Fitting a minibinder to an Acinetobacter immunity protein domain

Exposed loops pose a chemical problem for a binder: their backbone groups are content to hydrogen-bond with water, and their small side chains offer little to grip. The site on this target, the Immunity protein 35 domain-containing protein from Acinetobacter, combined such loops with aromatic and charged residues on nearby helices and strands. Structures and outcomes alike were computed, so nothing said here about binding was measured.

Target sequence: MNFIQAKEIALKELTEISNYLGEKCIFFKTYEVKDKGWVFSYNTEEYLLKQNYSHALAGNHPMFVTLDGKLKYINLEEYDKLFENTWTKVIVE

Starting binder: MTKEEKFKVIKELFMKMIRTPGKEGRELIKEVEKANTFDEFREVVIENLPKMLPDTRELLRLFLEALDQYEREMKERQ

Co-folded model of the target and the binder:
Amino acid sequence: MNFIQAKEIALKELTEISNYLGEKCIFFKTYEVKDKGWVFSYNTEEYLLKQNYSHALAGNHPMFVTLDGKLKYINLEEYDKLFENTWTKVIVE
Amino acid sequence: MTKEEKFKVIKELFMKMIRTPGKEGRELIKEVEKANTFDEFREVVIENLPKMLPDTRELLRLFLEALDQYEREMKERQ
């Protein structure tokens, strides 16, 4: 599985979140975690691009797409473990 | 607006931010629902910051700073 395929999986989930919230969400902090997969952080477009603080989401967990195409949300413990001793690369979108 | 009404509005704004919470966010919501004053609310949020992911922690700190500024401005208008 490559980044493009992983992003397509994550975007399908993000579309469902956007529909649930009634407003558009986008990714902003995307990381490739060597030999494990990709981490996608998201928030509302209003917050990220227009600095509209009243639209910001808090407590939402990032998405993690594994090398075999499984998507899950990760908590703080899982997040720290993924980055602790693993080479990572920020993916610029 | 009374102090109680202002506090209710602030809690509603906070709950709007926590619309897609993970486990830690859901636990924070439960604790916040028990808070009856600005001081209790602030304490609950601060105590839970270490449990939050970095981006959420940063956003919650900014919220607390805005709340402090809001309270000071309201006192000055008395």

The starting 78-residue binder met the target mainly through its first and fourth helices and its loops. In each round, a script mutated the best binder so far, called the reference, and the variant was compared with it.

Round 1. With leucine in place of Phe14 and serine in place of both Gly22 and Thr56, the design ranked higher and became the reference. Loop residue Ser22 still hydrogen-bonded to the target's Gly59 backbone and added packing against its His61. Ser56, in helix 4, kept threonine's bond to that backbone despite lacking a methyl group. Position 14 had no lasting target contact. The added packing may have helped, though no mutation was tested alone.

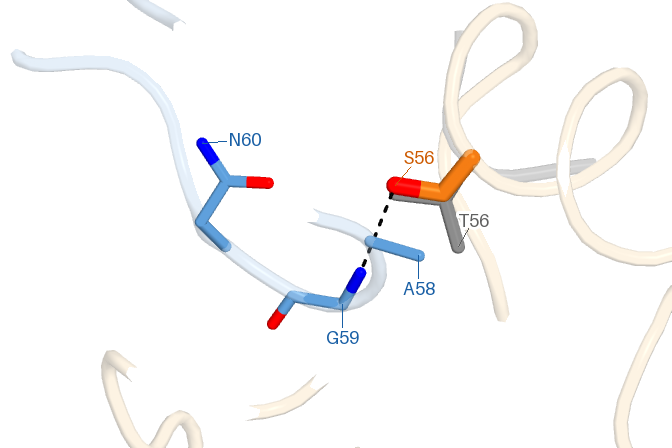
Serine in place of Thr56 beside target Ala58, Gly59 and Asn60, with the old side chain gray, the new one orange and the target's residues blue. Here and below, any dashes link polar atoms that lie close in one sampled model; a bond that most other predictions lack is treated as absent in the text.

Round 2. Alanine in place of Ile18 and Gly25, with lysine in place of Leu62, was predicted to stabilize the complex greatly, and all three were carried forward. Both alanines only grazed the target's Ala58, and Lys62 made no steady contact. Along helix 1, however, Leu13 and Lys16 now reached the target's Ser54. The helix may have settled more closely, but the mutated residues' own contacts did not explain so large a gain.

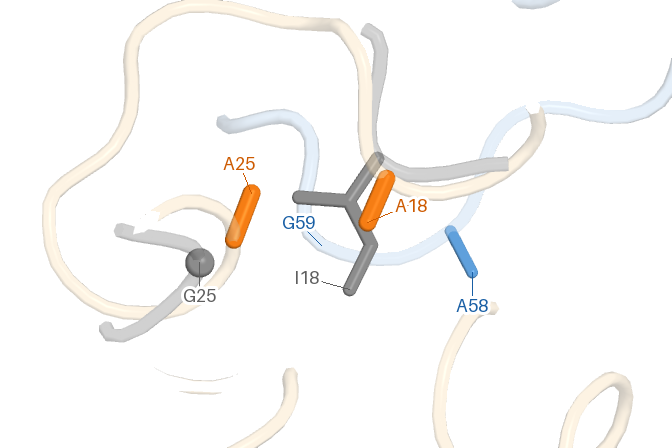
Alanine in place of Ile18 and Gly25, near target Ala58 and Gly59.

Round 3. Valine in place of Leu59 and arginine in place of Leu60 sent the design far lower in rank, with no reliable placement on the target. These helix 4 leucines had both covered the target's Ala58, and Leu59 also its Tyr47 and Ala56. Shortening one and charging the other plausibly spoiled a nonpolar contact.

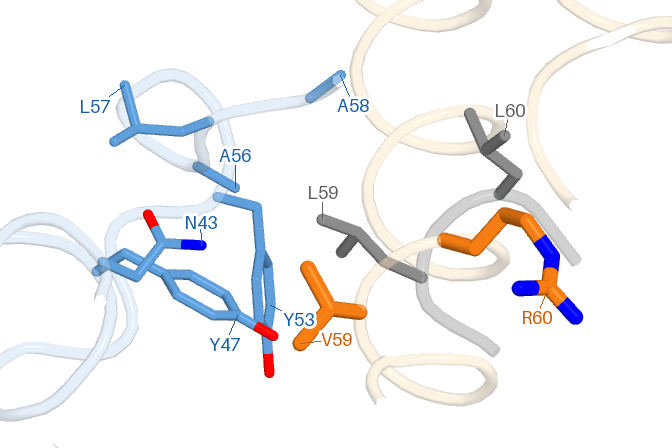
Valine in place of Leu59 and arginine in place of Leu60, with target Tyr47, Ala56 and Ala58.

Round 4. Tyrosine in place of Lys16 and tryptophan in place of Lys51 were predicted to destabilize the complex severely. The binding mode became uncertain. Lys16 had hydrogen-bonded to the target's Ser54 backbone, whereas Lys51, in helix 3, had only brushed its Leu76. Rigid rings may have fitted poorly where flexible lysines had lain.

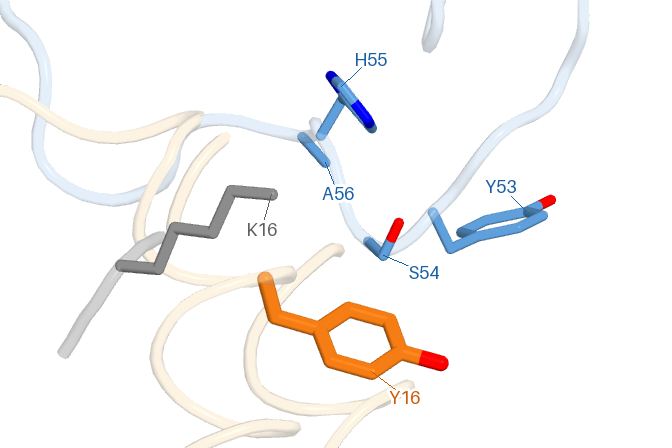
Tyrosine in place of Lys16, laid onto the earlier design's pose beside target Tyr53, Ser54 and His55.

Round 5. A variant with alanine in place of Met17, tryptophan in place of Met52 and valine in place of Leu59 ranked far lower. Val59 kept leucine's partners. Ala17 lost methionine's packing and backbone hydrogen bond with the target's Ala58, against which the bulky loop residue Trp52 now lay. The binder's Arg19 and Leu60 also lost contacts, suggesting a disturbed fit around that target loop.

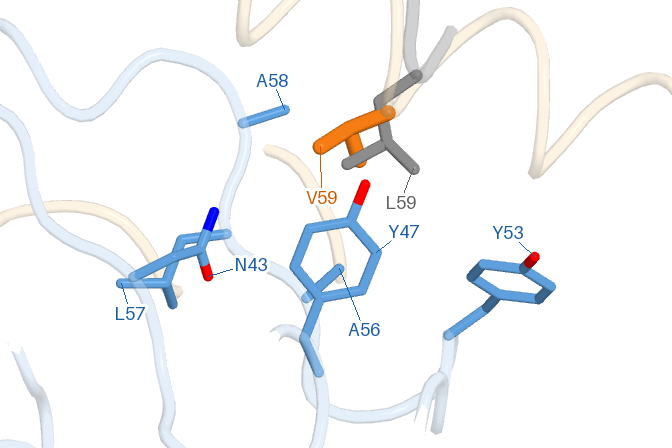
Valine in place of Leu59, with target Tyr47, Ala56 and Ala58.

Round 6. Lysine in place of Arg19, asparagine in place of Asp55 and phenylalanine in place of Leu59 brought a large predicted destabilization. No dependable pose emerged. Loop residue Arg19 had formed a salt bridge with the target's Glu23, and Asp55, in helix 4, another with its Lys29. Lysine kept the charge without arginine's flat, hydrogen-bonding head, asparagine was neutral, and phenylalanine added bulk. Any of these could have been responsible.

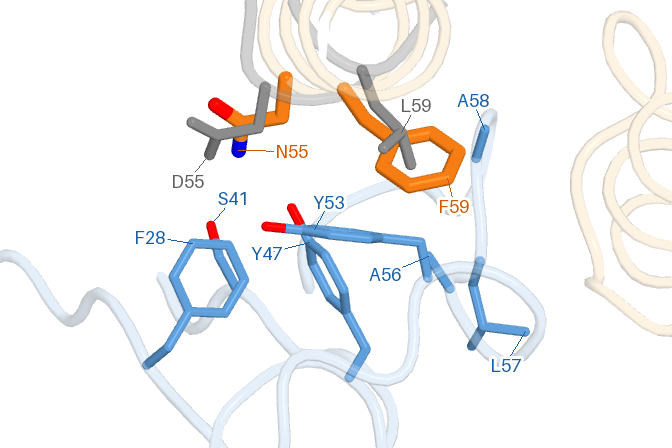
Phenylalanine in place of Leu59 and asparagine in place of Asp55, with target Phe28, Tyr47 and Ala56.

Round 7. Leucine in place of Phe41 and isoleucine in place of Ala66 were predicted to stabilize the complex, giving a new reference. Position 41, in helix 3, stayed off the interface. Ile66, farther along helix 4, reached the target's Tyr53, which alanine had not. The binder's Met17, Leu59 and Lys62 also engaged this tyrosine, although Leu59 left the target's Ala58. Enclosing the aromatic ring probably contributed to the gain.

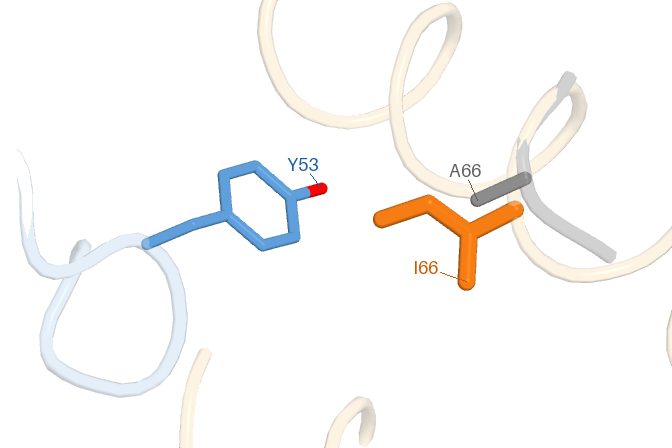
Isoleucine in place of Ala66, beside target Tyr53.

Round 8. The design ranked far lower with threonine in place of Glu24, isoleucine in place of Leu53 and leucine in place of Lys62. Thr24 still hydrogen-bonded to the target's His61, and Leu62 still met its Tyr53, though Met17 and Leu59 lost packing there. Loop residue Leu53 had spanned the target's His61, Pro62, Leu76 and Tyr79, but isoleucine missed both rings, perhaps because it branches nearer the backbone.

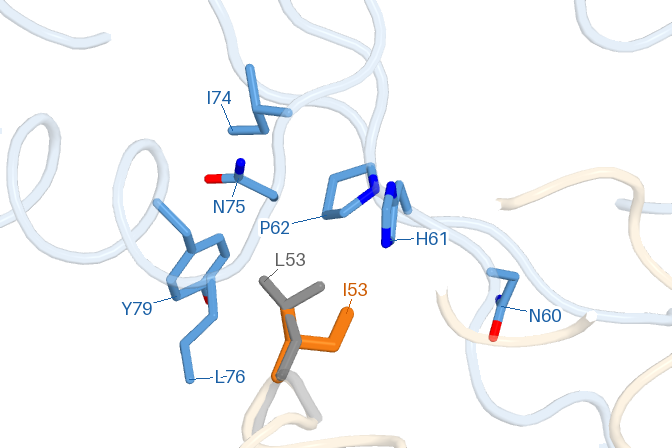
Isoleucine in place of Leu53, among target His61, Pro62, Leu76 and Tyr79.

Round 9. Glutamate in place of Lys16, lysine in place of Leu59 and methionine in place of Phe63 were predicted to be strongly destabilizing. Glu16 lost the bond to the target's Ser54 backbone, as expected if a carbonyl there needed a donor. Lys59 kept leucine's contacts but brought charge among them, and Met63, also in helix 4, exchanged a backbone hydrogen bond to the target's Tyr53 for packing.

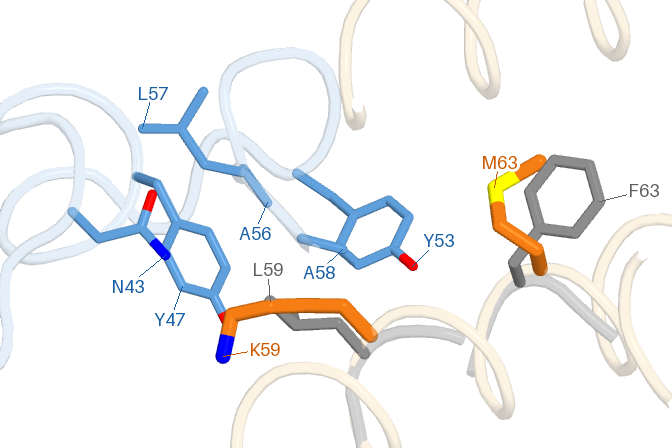
Lysine in place of Leu59 and methionine in place of Phe63, with target Tyr47, Tyr53 and Ala56.

Round 10. Asparagine in place of Leu59, together with leucine in place of Ile66, ranked lower. Asn59 gained hydrogen bonds to the target's Tyr47 and Leu57 backbone but stopped packing against its Tyr53 and Ala56. Leu66 also lost Tyr53. The new polar bonds apparently did not repay the lost cover.

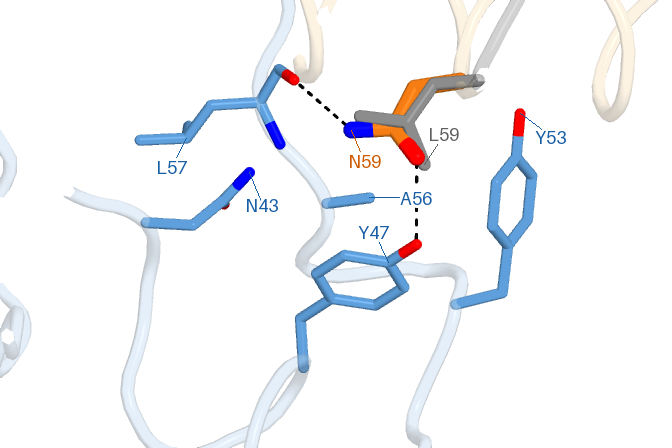
Asparagine in place of Leu59, with target Tyr47, Tyr53 and Leu57.

Round 11. Valine in place of Lys51 and glutamate in place of Leu59 left the ranking essentially unchanged, and the reference was retained. Position 51 still just skimmed the target's Leu76. Glu59 gave up packing on the target's Tyr53 and Ala56, but both lay against and hydrogen-bonded to its Tyr47, possibly an even trade. Position 59 could therefore hold a polar residue, at least in this pairing.

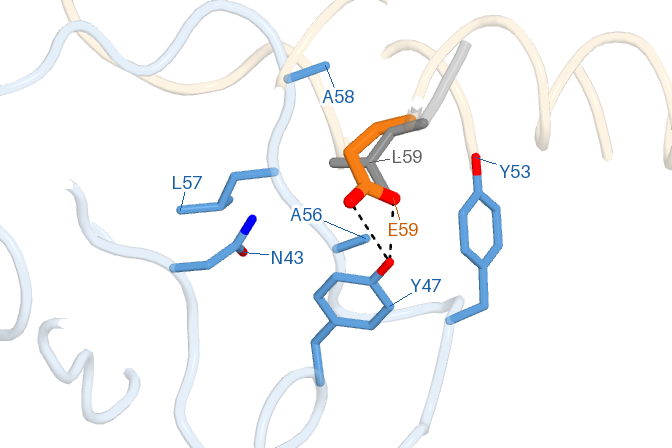
Glutamate in place of Leu59, with target Tyr47, Tyr53 and Ala56.

Round 12. A large drop in rank followed aspartate in place of Arg19 and threonine in place of Leu53. Asp19 lost arginine's packing on the target's Leu21 and Leu57 and the salt bridge to its Glu23, which a negative charge would tend to repel. Thr53, like isoleucine earlier, fell short of the target's His61 and Tyr79.

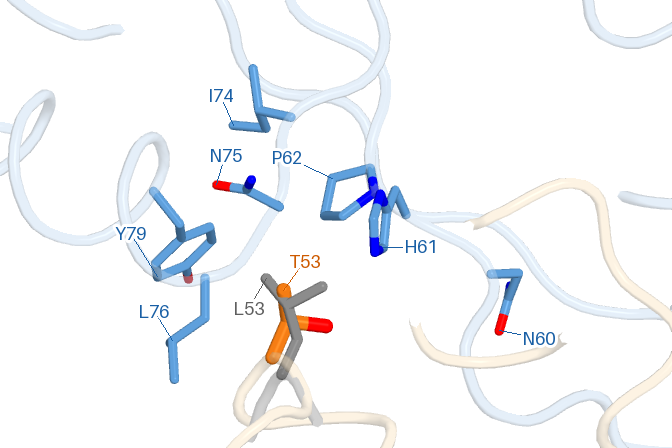
Threonine in place of Leu53, among target His61, Pro62, Leu76 and Tyr79.

Round 13. Glutamate in place of Pro21, tyrosine in place of Ser56 and asparagine in place of Leu60 were predicted to destabilize the complex greatly. The binder could not be placed with confidence. Loop residue Pro21 had made little contact, but Ser56 and Leu60 had sat against the target's Ala58, where a large ring might crowd the backbone and an amide would give poorer nonpolar cover.

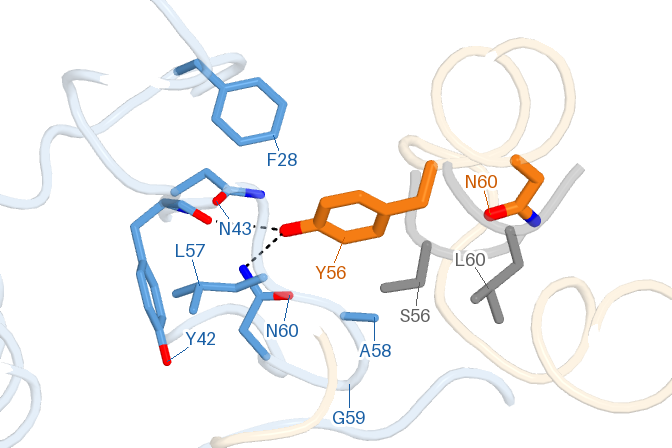
Tyrosine in place of Ser56 and asparagine in place of Leu60, with target Leu57, Ala58 and Gly59.

Round 14. With histidine in place of Arg19, isoleucine in place of Leu53 and leucine in place of Asp55, the variant ranked far lower. Its pose was too uncertain to interpret. Removing the partners of the target's Glu23 and Lys29 while reshaping position 53 probably compounded the cost.

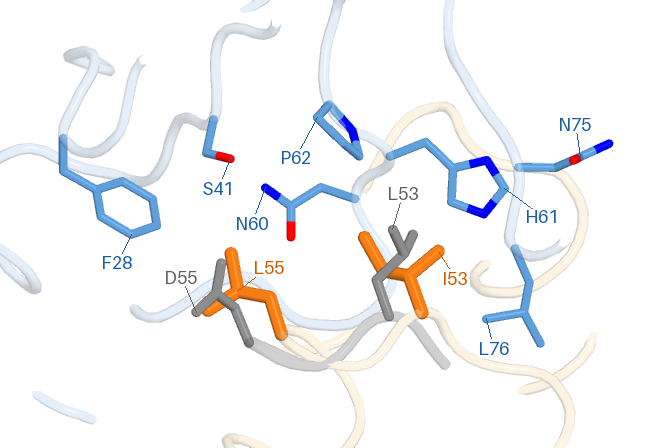
Isoleucine in place of Leu53 and leucine in place of Asp55, with target Phe28, His61, Pro62 and Leu76.

Round 15. Tyrosine in place of Pro21 and aspartate in place of Leu59 were predicted to destabilize the complex. Tyr21 packed against the target's Tyr20, which proline had only grazed. Asp59 made the same contacts as glutamate had, so contacts alone did not explain the decline. Its shorter reach, or the loss of proline's rigidity, may have mattered.

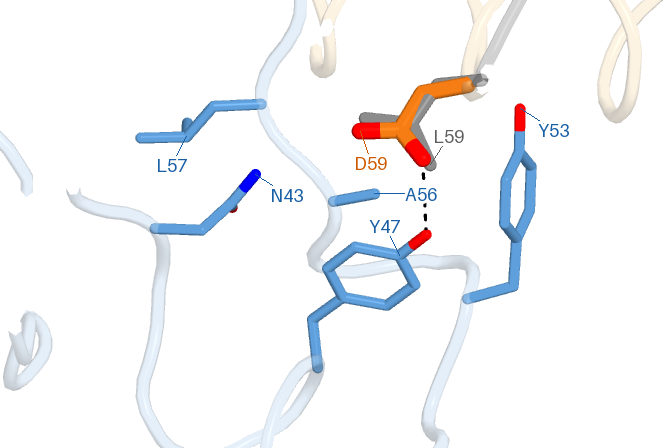
Aspartate in place of Leu59, with target Tyr47, Tyr53 and Ala56.

Round 16. Glycine in place of Ala18 and valine in place of Ser56 ranked far lower. Val56 still touched the target's Ala58 but, lacking a hydroxyl, lost the bond to its Gly59 backbone, as did the binder's Ser22. Gly18 made no steady contact and may also have loosened helix 1.

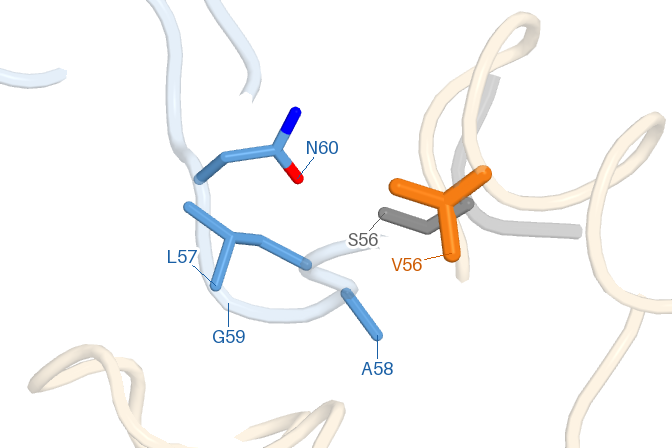
Valine in place of Ser56, beside target Ala58 and Gly59.

The best design was the reference from round 7, which combined the mutations of rounds 1, 2 and 7. It ranked far higher than the start, with a confidently predicted interface.

Final binder: MTKEEKFKVIKELLMKMARTPSKEARELIKEVEKANTFDELREVVIENLPKMLPDSRELLRKFLEILDQYEREMKERQ

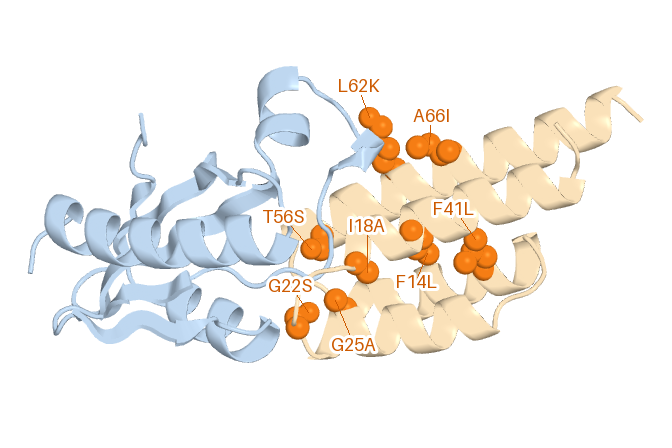
The whole final complex, with the target pale blue, the binder pale orange and the side chains that differ from the start as orange spheres.

Because mutations came in groups, what this target wanted from a binder was inferred from patterns. The predictions favored small hydroxyl side chains at binder positions 22 and 56 for the target's Gly59 backbone, with Met17 and Leu60 covering its Ala58. They favored Leu53 across the target's His61, Pro62, Leu76 and Tyr79, and Ile66 helping to enclose its Tyr53. Leucine suited position 59, with glutamate a possible alternative. Among polar contacts, they favored keeping Arg19 for the target's Glu23, Asp55 for its Lys29 and Lys16 for its Ser54 backbone. They argued against branching near the backbone at position 53, a bulky or purely nonpolar residue at 56, polar residues at 60, and removing or reversing the charges at 16, 19 and 55.